A nanobody against a Nostocales membrane protein, design by design

The target was a membrane protein from Nostocales, possibly one domain of it, and the binder was a nanobody.

Target, numbered sequentially as shown: METQGSSSSKPLIAPGIFLGVGFSGFFDGIVLHQILQWHHMLSNVKPLFTVANIDLNTVWDGLFHAFDFVMTFTGVILLWRAGERDDVIWAPNTFFGSMLIGAGMFDVIEGIIDHQILGIHHVKSGPNQLAWDLGFLAFGATLIIIGRVIQTKEKKS

Starting nanobody, also numbered sequentially as shown: QVKLEESGGGSVQAGGSLRLSCAASGHLFFAPQMGWFRQVPGKEREGVARILTLNGQTWYADSVRDRFTISQDNAKNTVYLQMNSLKLEDTAIYYCTLLQQTLGFFPGYKLVWGQGTQVTVSS

The predicted pose of the binder on its target:
């Protein structure tokens, strides 16, 4: 029986997930918080009706971007370390599947926190608030499912 | 570089109405948040209403909800504050504002102020 090295693509999972979280978080922070200004980190609890609250939300938006930076940087470091190993199968399916899982995890976790803990989604008025919240969670769940499917396609390449 | 010019202030009896206007010039069209603050002498400036110019979403302070309406003219970078059922406590200097994002490594926001327009409500 020949002995093959125990090579695996599993070391690509963690870097993928971290990068997926970080990029999805940067999308939220840059597009939704800064460009569109649909919401800010504390805008439900500290409404933008005082200068002090605007300043506080600015600080917390910055802290959110710092989180996104740490996640992305960690993902880059882990990817570099995986690249230094000679027992890693460099499988695009595993890596990009993991990135979709990470992005979907961010969307689902952020959506739940916004609804249940911070109440940020309750700031959006009208009956469409629930539909938007459910659609966002469904989108995140879909990303996780698609990412898992892509991640497990190794025998089809 | 962004300049805000208010108009429409004046005196009115309690229960009356006024309409304030604010034109922005030298501005970016994406993602500015415009609104109104007011200042009663001896007090801090307080937010009254705000609007996201791209999607029209609005927010109101509890003290003016159902009496004031903020709206916009999409083509002219102009926002309006319709003030109905005015009360004595609405007497203040009303400032148009723009919440502008700054560029940089961390997110930043700059609140741009107009010169203010006096609104006086008398009995």
């Amino acid at each position: 029986m020949e002995t093959q090295g125990s090579s695996s693509s599993k070391p690509l999972i963690a870097p993928g997930i971290f990068l997926g979280v970080g990029f999805s978080g940067f999308f939220d922070g840059i597009v939704l918080h800064q460009i569109l200004q649909w919401h800010h980190m504390l805008s439900n609890v500290k409404p933008l009706f005082t200068v002090a609250n605007i300043d506080l939300n600015t600080v917390w938006d910055g802290l959110f971007h710092a989180f996104d930076f740490v996640m992305t940087f960690t993902g880059v470091i882990l990817l570099w370390r995986a690249g230094e190993r000679d027992d890693v199968i460099w499988a695009p399916n595993t890596f990009f599947g993991s990135m979709l899982i990470g992005a979907g995890m961010f969307d689902v976790i952020e959506g739940i926190i916004d609804h249940q803990i911070l109440g940020i989604h309750h700031v959006k008025s009208g009956p469409n608030q629930l539909a938007w919240d459910l659609g966002f969670l469904a989108f995140g769940a879909t990303l996780i499912i698609i990412g898992r499917v892509i991640q497990t396609k190794e025998k089809k390449s | 570089q962004v300049k805000l010019e208010e108009s429409g202030g004046g005196s009115v009896q309690a229960g009356g109405s006024l309409r304030l206007s604010c034109a922005a010039s030298g501005h970016l069209f994406f993602a500015p948040q415009m609104g109104w603050f007011r200042q009663v002498p001896g007090k801090e400036r307080e937010g009254v209403a705000r609007i996201l110019t791209l999607n029209g979403q609005t927010w109101y302070a509890d003290s003016v909800r159902d009496r004031f309406t903020i709206s916009q003219d999409n083509a002219k970078n102009t926002v309006y504050l319709q003030m109905n059922s005015l009360k004595l406590e609405d007497t203040a200097i009303y400032y148009c504002t723009l919440l502008q994002q700054t560029l940089g490594f961390f997110p930043g926001y700059k609140l741009v102020w107009g010169q203010g327009t006096q609104v006086t409500v008398s009995s």

Every structure and every verdict on binding in this talk was computed, and nothing was measured in the lab.

The first design carried P107K, in CDR3. In the starting nanobody, P107 sat against target residues Q34, D61, G62 and H65, all on helices. The mutation was predicted to be harmful, so the starting nanobody remained the current lead. In the model K107 had no lasting contact with the target. A likely reason is that a long, charged side chain did not replace the compact, nonpolar contact of proline, even with the acidic D61 nearby.

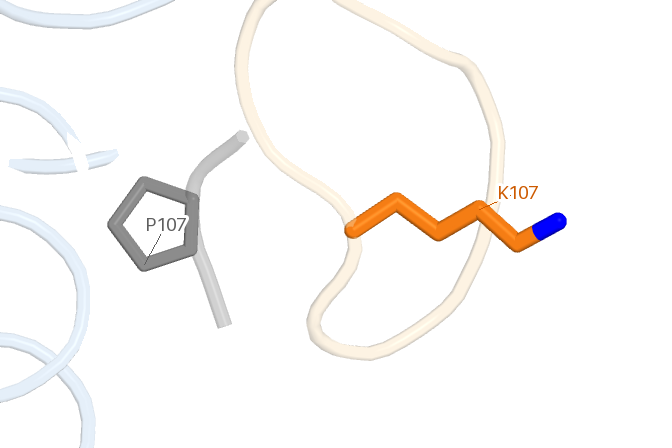
P107K, with the old side chain in gray and the new one in orange, the old binder laid onto the new pose, and no target residue (these would be blue) close enough to be drawn. Each close-up shows one of several predicted models, with close polar atoms joined by dashes; the discussion ignores those that don't recur across predictions.

The second design tried P107M at the same place, again replacing the proline that rested on Q34, D61, G62 and H65. Computed binding was essentially unchanged, and the lead stayed as it was. M107 now packed on the target's I30, while the binder's Y109 picked up hydrogen bonds to the backbone of N57 and T58. Methionine is nonpolar, which probably let it find a greasy neighbor where lysine had found none.

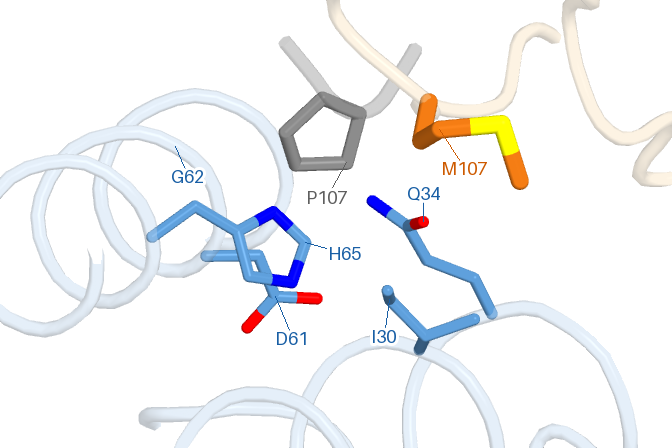
P107M beside target residues I30, Q34, D61, G62 and H65.

Next came A31R, in CDR1. A31 made only slight contact with the target's I35 and Q37. This swap of a tiny side chain for a large, charged one was predicted to be harmless, but it brought no gain and was not kept. R31 settled on nothing in the target, though the neighboring F30 now packed on I35. Presumably there was little to lose at a position whose side chain did so little.

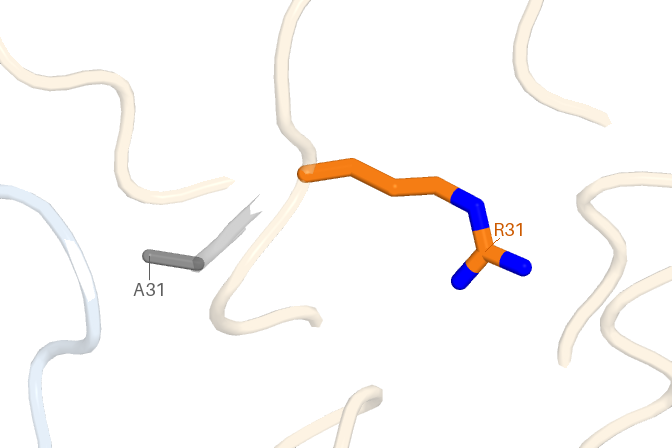
A31R, with the old binder laid onto the new pose and no target residue close enough to be drawn.

The fourth design carried Q101Y, in CDR3. Q101 lay near Q34, I35 and Q37 of the target but only grazed them. Computed binding went up, and this design became the current lead. Y101 packed on Q37, H40 and L48, and its backbone formed a hydrogen bond to Q37. Elsewhere, L99 now packed on I54 and L103 on I35. The broad aromatic ring of tyrosine probably covered more of the target than glutamine could.

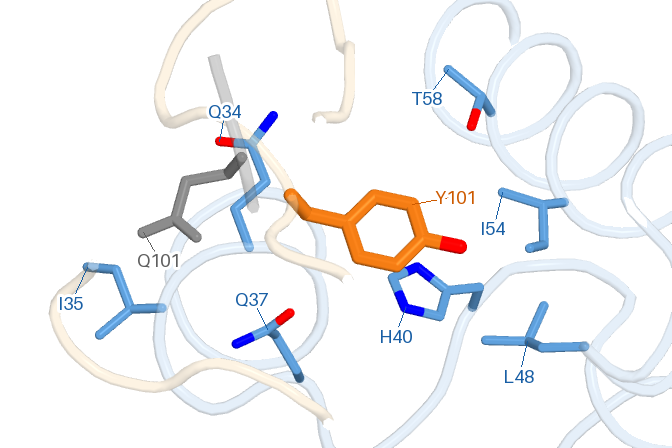
Q101Y beside target residues Q34, I35, Q37, H40, L48, I54 and T58.

Two CDR3 mutations arrived together in the fifth design, F105L and P107L. In the lead, F105 packed on F26, H65 and F69, with a backbone hydrogen bond to H65, and P107 packed on D61 and G62. The pair was predicted to be strongly harmful, and the lead did not change. L105 kept only a faint touch on H65, and L107 held no lasting contact. Losing the large ring at 105 may have mattered, but the two changes were never separated, so neither can be blamed alone.

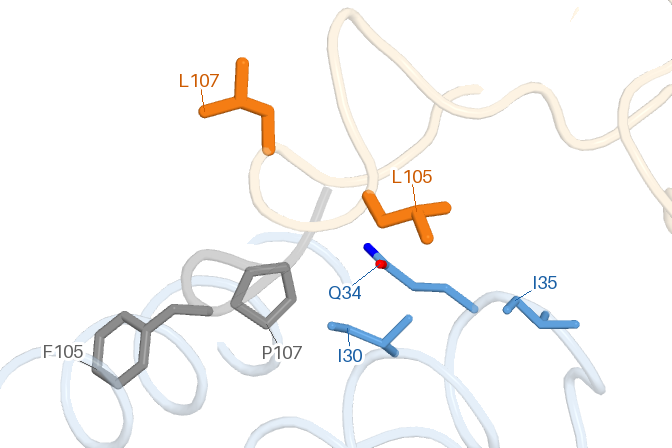
F105L and P107L near target residues I30, Q34 and I35, with the old binder laid onto the new pose.

The sixth design paired G108R with Y109K. G108 made slight contact with the target's T58. Y109 did much more, packing on I54, D55 and T58 and hydrogen bonding to D55. Computed binding fell sharply, and the design was dropped. Neither new side chain could be placed reliably, so its contacts are not worth reading. One plausible cause is the loss of the tyrosine's ring, but the added bulk at 108 came with it and could have contributed.

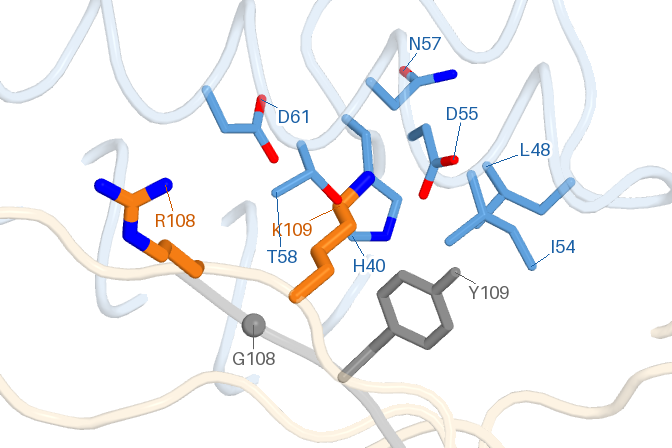
G108R and Y109K near target residues H40, L48, I54, D55, N57, T58 and D61.

Y109L then changed position 109 by itself. The tyrosine being replaced was the same one, resting on I54, D55 and T58 and bonded to D55. On its own, this mutation was predicted to be badly harmful, and the lead stood. The whole binder shifted in the model, and L109 only brushed H33, T58 and D61. Leucine is nonpolar but has neither a ring nor a hydroxyl, and the loss of one or both probably cost the contact. This design could not say which.

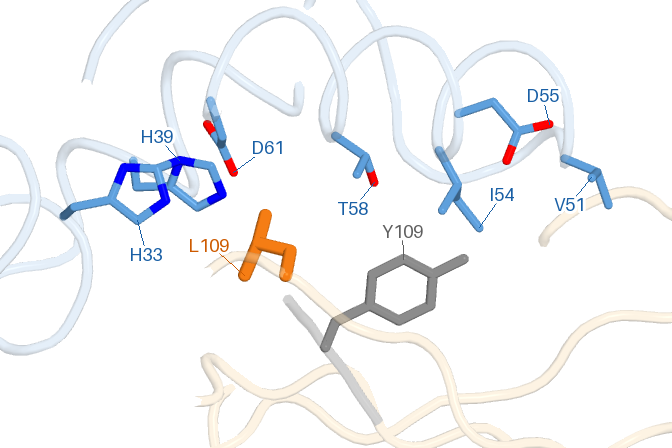
Y109L near target residues H33, H39, V51, I54, D55, T58 and D61.

In the eighth design, L99G removed a CDR3 side chain that packed on the target's I54. The prediction was again strongly harmful, and the mutation was not carried forward. G99 had no lasting contact, and the hydrogen bond between Y109 and D55 vanished as well. Glycine has no side chain to set against isoleucine, which is the simplest explanation, though its added flexibility may also have disturbed the loop.

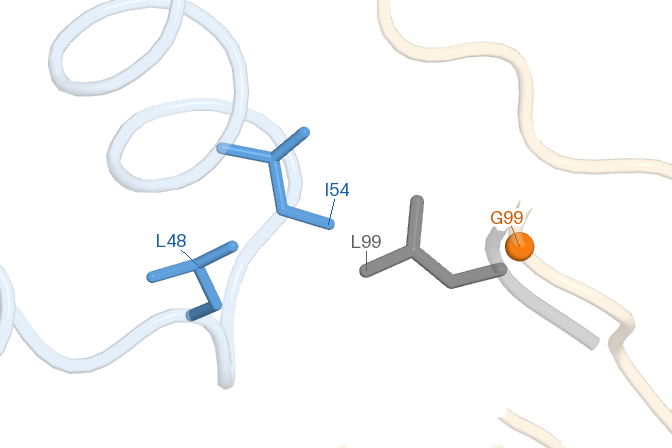
L99G near target residues L48 and I54.

The ninth design carried M34L, in CDR1. M34 had no lasting contact with the target. The mutation was nevertheless predicted to be helpful, and the design became the current lead, now with Q101Y and M34L. L34 did not touch the target either. Changes appeared elsewhere: Q33 packed on Q37, Y101 hydrogen bonded to H40, and R50 gave up packing on F49 for a hydrogen bond to the backbone of L48. The contacts do not show how position 34 brought this about.

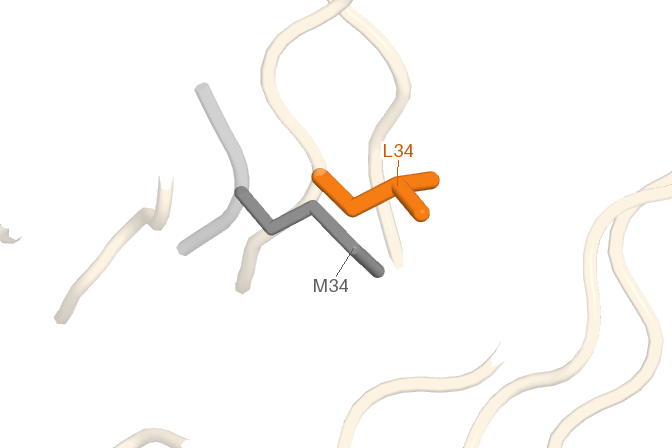
M34L, with no target residue close enough to be drawn.

Then came G104R, in CDR3, where the backbone of G104 made a hydrogen bond to the target's Q34. Computed binding went down, and the lead was kept. R104 only skimmed Q34 and H65, and the backbone bond was gone. New packing by L54 on L36, Q57 on K124 and L103 on Q34 did not make up for it. The likeliest reason is size: a large side chain where there had been none probably pushed the loop out of its close fit.

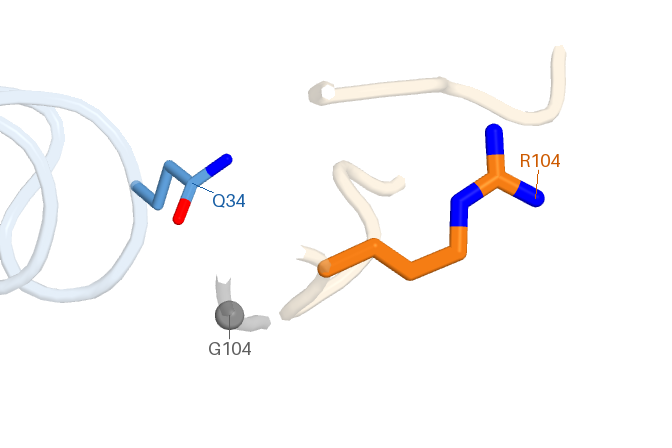
G104R beside target residue Q34.

The eleventh design combined Q57G, in CDR2, with Y101Q, in CDR3. Q57 had light contact with L36, Q37, W38 and K124. Y101 packed on Q37 and H40 and hydrogen bonded to H40. Together they were predicted to be harmful, so both were left behind. G57 touched nothing lasting, and Q101 kept the bond to H40 but lost the packing. That agrees with the earlier gain from a ring at 101, although the change at 57 prevents a clean verdict.

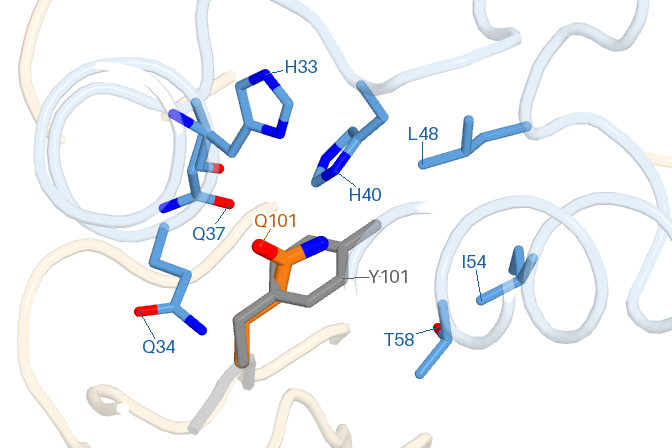
Y101Q beside target residues H33, Q34, Q37, H40, L48, I54 and T58.

P32A, in CDR1, and L103I, in CDR3, came next as a pair. P32 had no lasting contact with the target, while L103 packed on I35. The pair was predicted to be helpful, and both mutations joined the current lead. A32 still touched nothing, and I103 still packed on I35. F105 shifted its packing from F69 to I30. The contacts give no clear reason for the gain, and credit cannot be divided between the two.

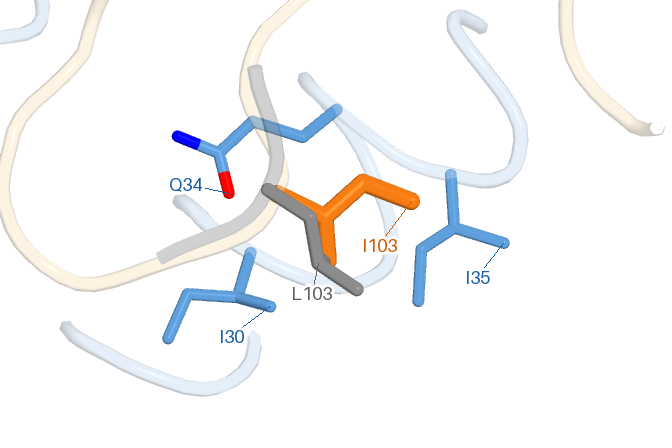
L103I beside target residues I30, Q34 and I35.

F106H, also in CDR3, replaced a phenylalanine that only just reached the target's H65. Computed binding held level, and the lead stayed. H106 had the same marginal contact, although L99 lost its packing on I54. With so little resting on the side chain at 106, exchanging one ring for a more polar one probably changed little.

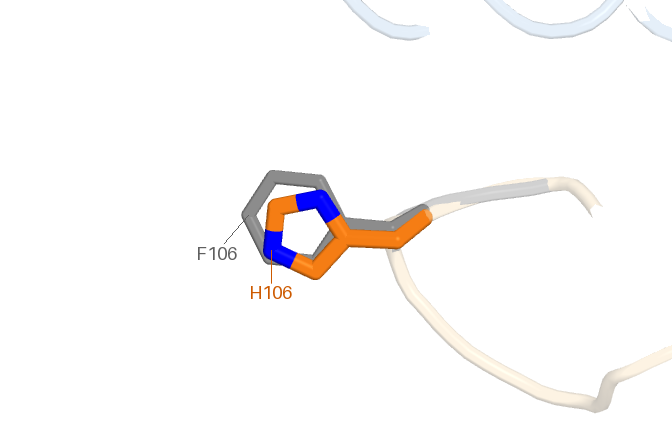
F106H, with no target residue close enough to be drawn.

The fourteenth design carried F30I and A31S, side by side in CDR1. F30 lightly touched I35, and the backbone of A31 hydrogen bonded to Q37. The pair was predicted to be harmless, without any advantage, and was not adopted. I30 lost its slight contact, while S31 kept the backbone bond. That bond does not depend on the side chain, which may be why so small a change was tolerated.

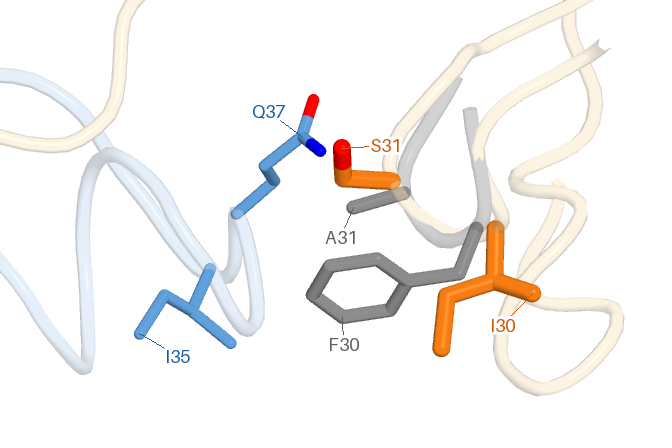
F30I and A31S beside target residues I35 and Q37.

R50F, in CDR2, followed. R50 hydrogen bonded through its side chain to the backbone of the target's L48. The prediction showed no real change, so the arginine remained in the lead. F50 packed on F49 instead. It seems that an aromatic contact roughly repaid the lost hydrogen bond.

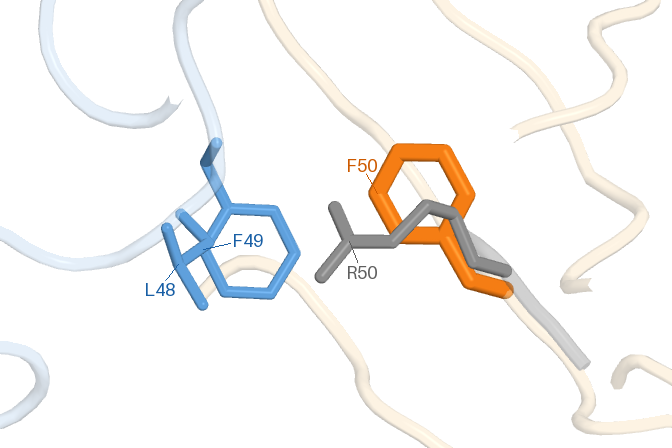
R50F beside target residues L48 and F49.

P107V brought another side chain to position 107, where the lead's proline packed on D61, G62 and H65. It was predicted to be harmless, and the lead was unchanged. V107 held those three contacts and added T58. Valine is compact and nonpolar, much like proline, so the similar result is unsurprising.

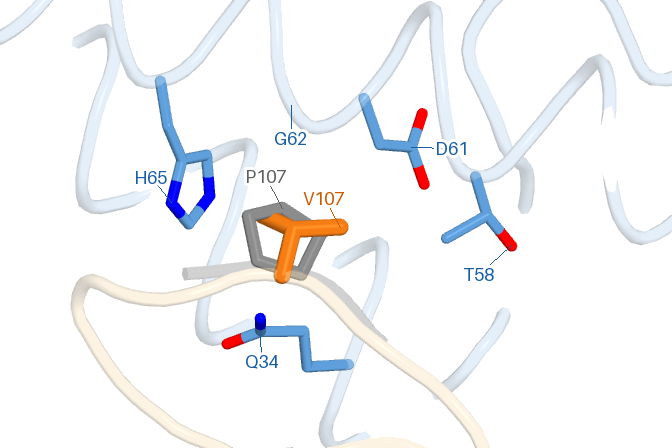
P107V beside target residues Q34, T58, D61, G62 and H65.

The last design carried Y109F, which removed only the hydroxyl from the tyrosine that packed on I54, D55 and T58 and bonded to D55. Computed binding barely moved, and the lead was retained. F109 packed on the same three residues without the hydrogen bond. Set beside Y109L, this suggests that the ring matters more here than the hydroxyl.

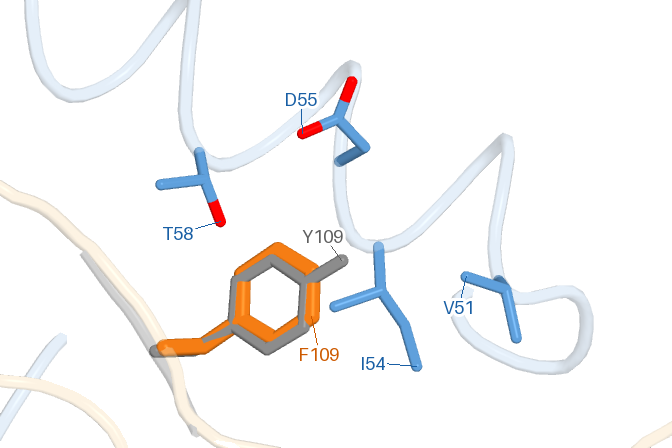
Y109F beside target residues V51, I54, D55 and T58.

The overall best was therefore the design carrying Q101Y, M34L, P32A and L103I, with predicted binding far better than that of the starting nanobody.

Final nanobody: QVKLEESGGGSVQAGGSLRLSCAASGHLFFAAQLGWFRQVPGKEREGVARILTLNGQTWYADSVRDRFTISQDNAKNTVYLQMNSLKLEDTAIYYCTLLQYTIGFFPGYKLVWGQGTQVTVSS

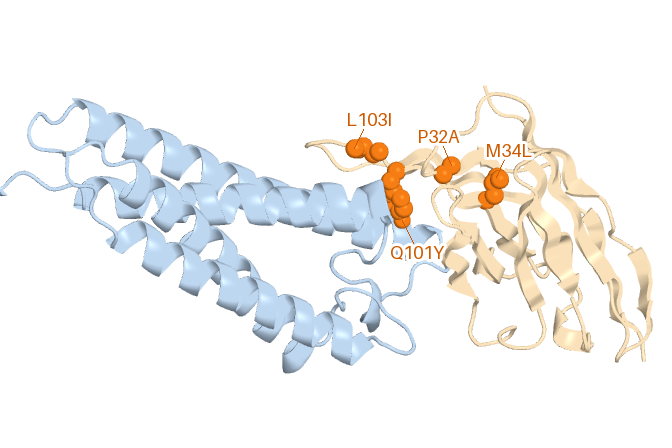
The whole final complex, with the target in pale blue, the binder in pale orange and the side chains that differ from the start as orange spheres.

What, then, does this target want from a binder? The predictions favor a CDR3 that lays rings and compact nonpolar side chains against its helices. Position 109 wants an aromatic ring near I54, D55 and T58, and either tyrosine or phenylalanine will do. Position 101 favors tyrosine over Q37 and H40. Position 99 needs a real side chain, and leucine against I54 served well. Position 107 accepts proline, valine or methionine, but not lysine. Position 104 is best left as glycine, close to Q34. Phenylalanine at 105 looks worth keeping, though it was tested only alongside a change at 107. Isoleucine at 103 suits I35, but its gain was shared with P32A. Positions 31, 50 and 106 tolerated the changes tried, so they offer room for variation. The things to avoid are charge at 107, bulk at 104, and the loss of the ring at 109 or the side chain at 99. M34L is a useful caution too: a mutation can be predicted to help without touching the target at all.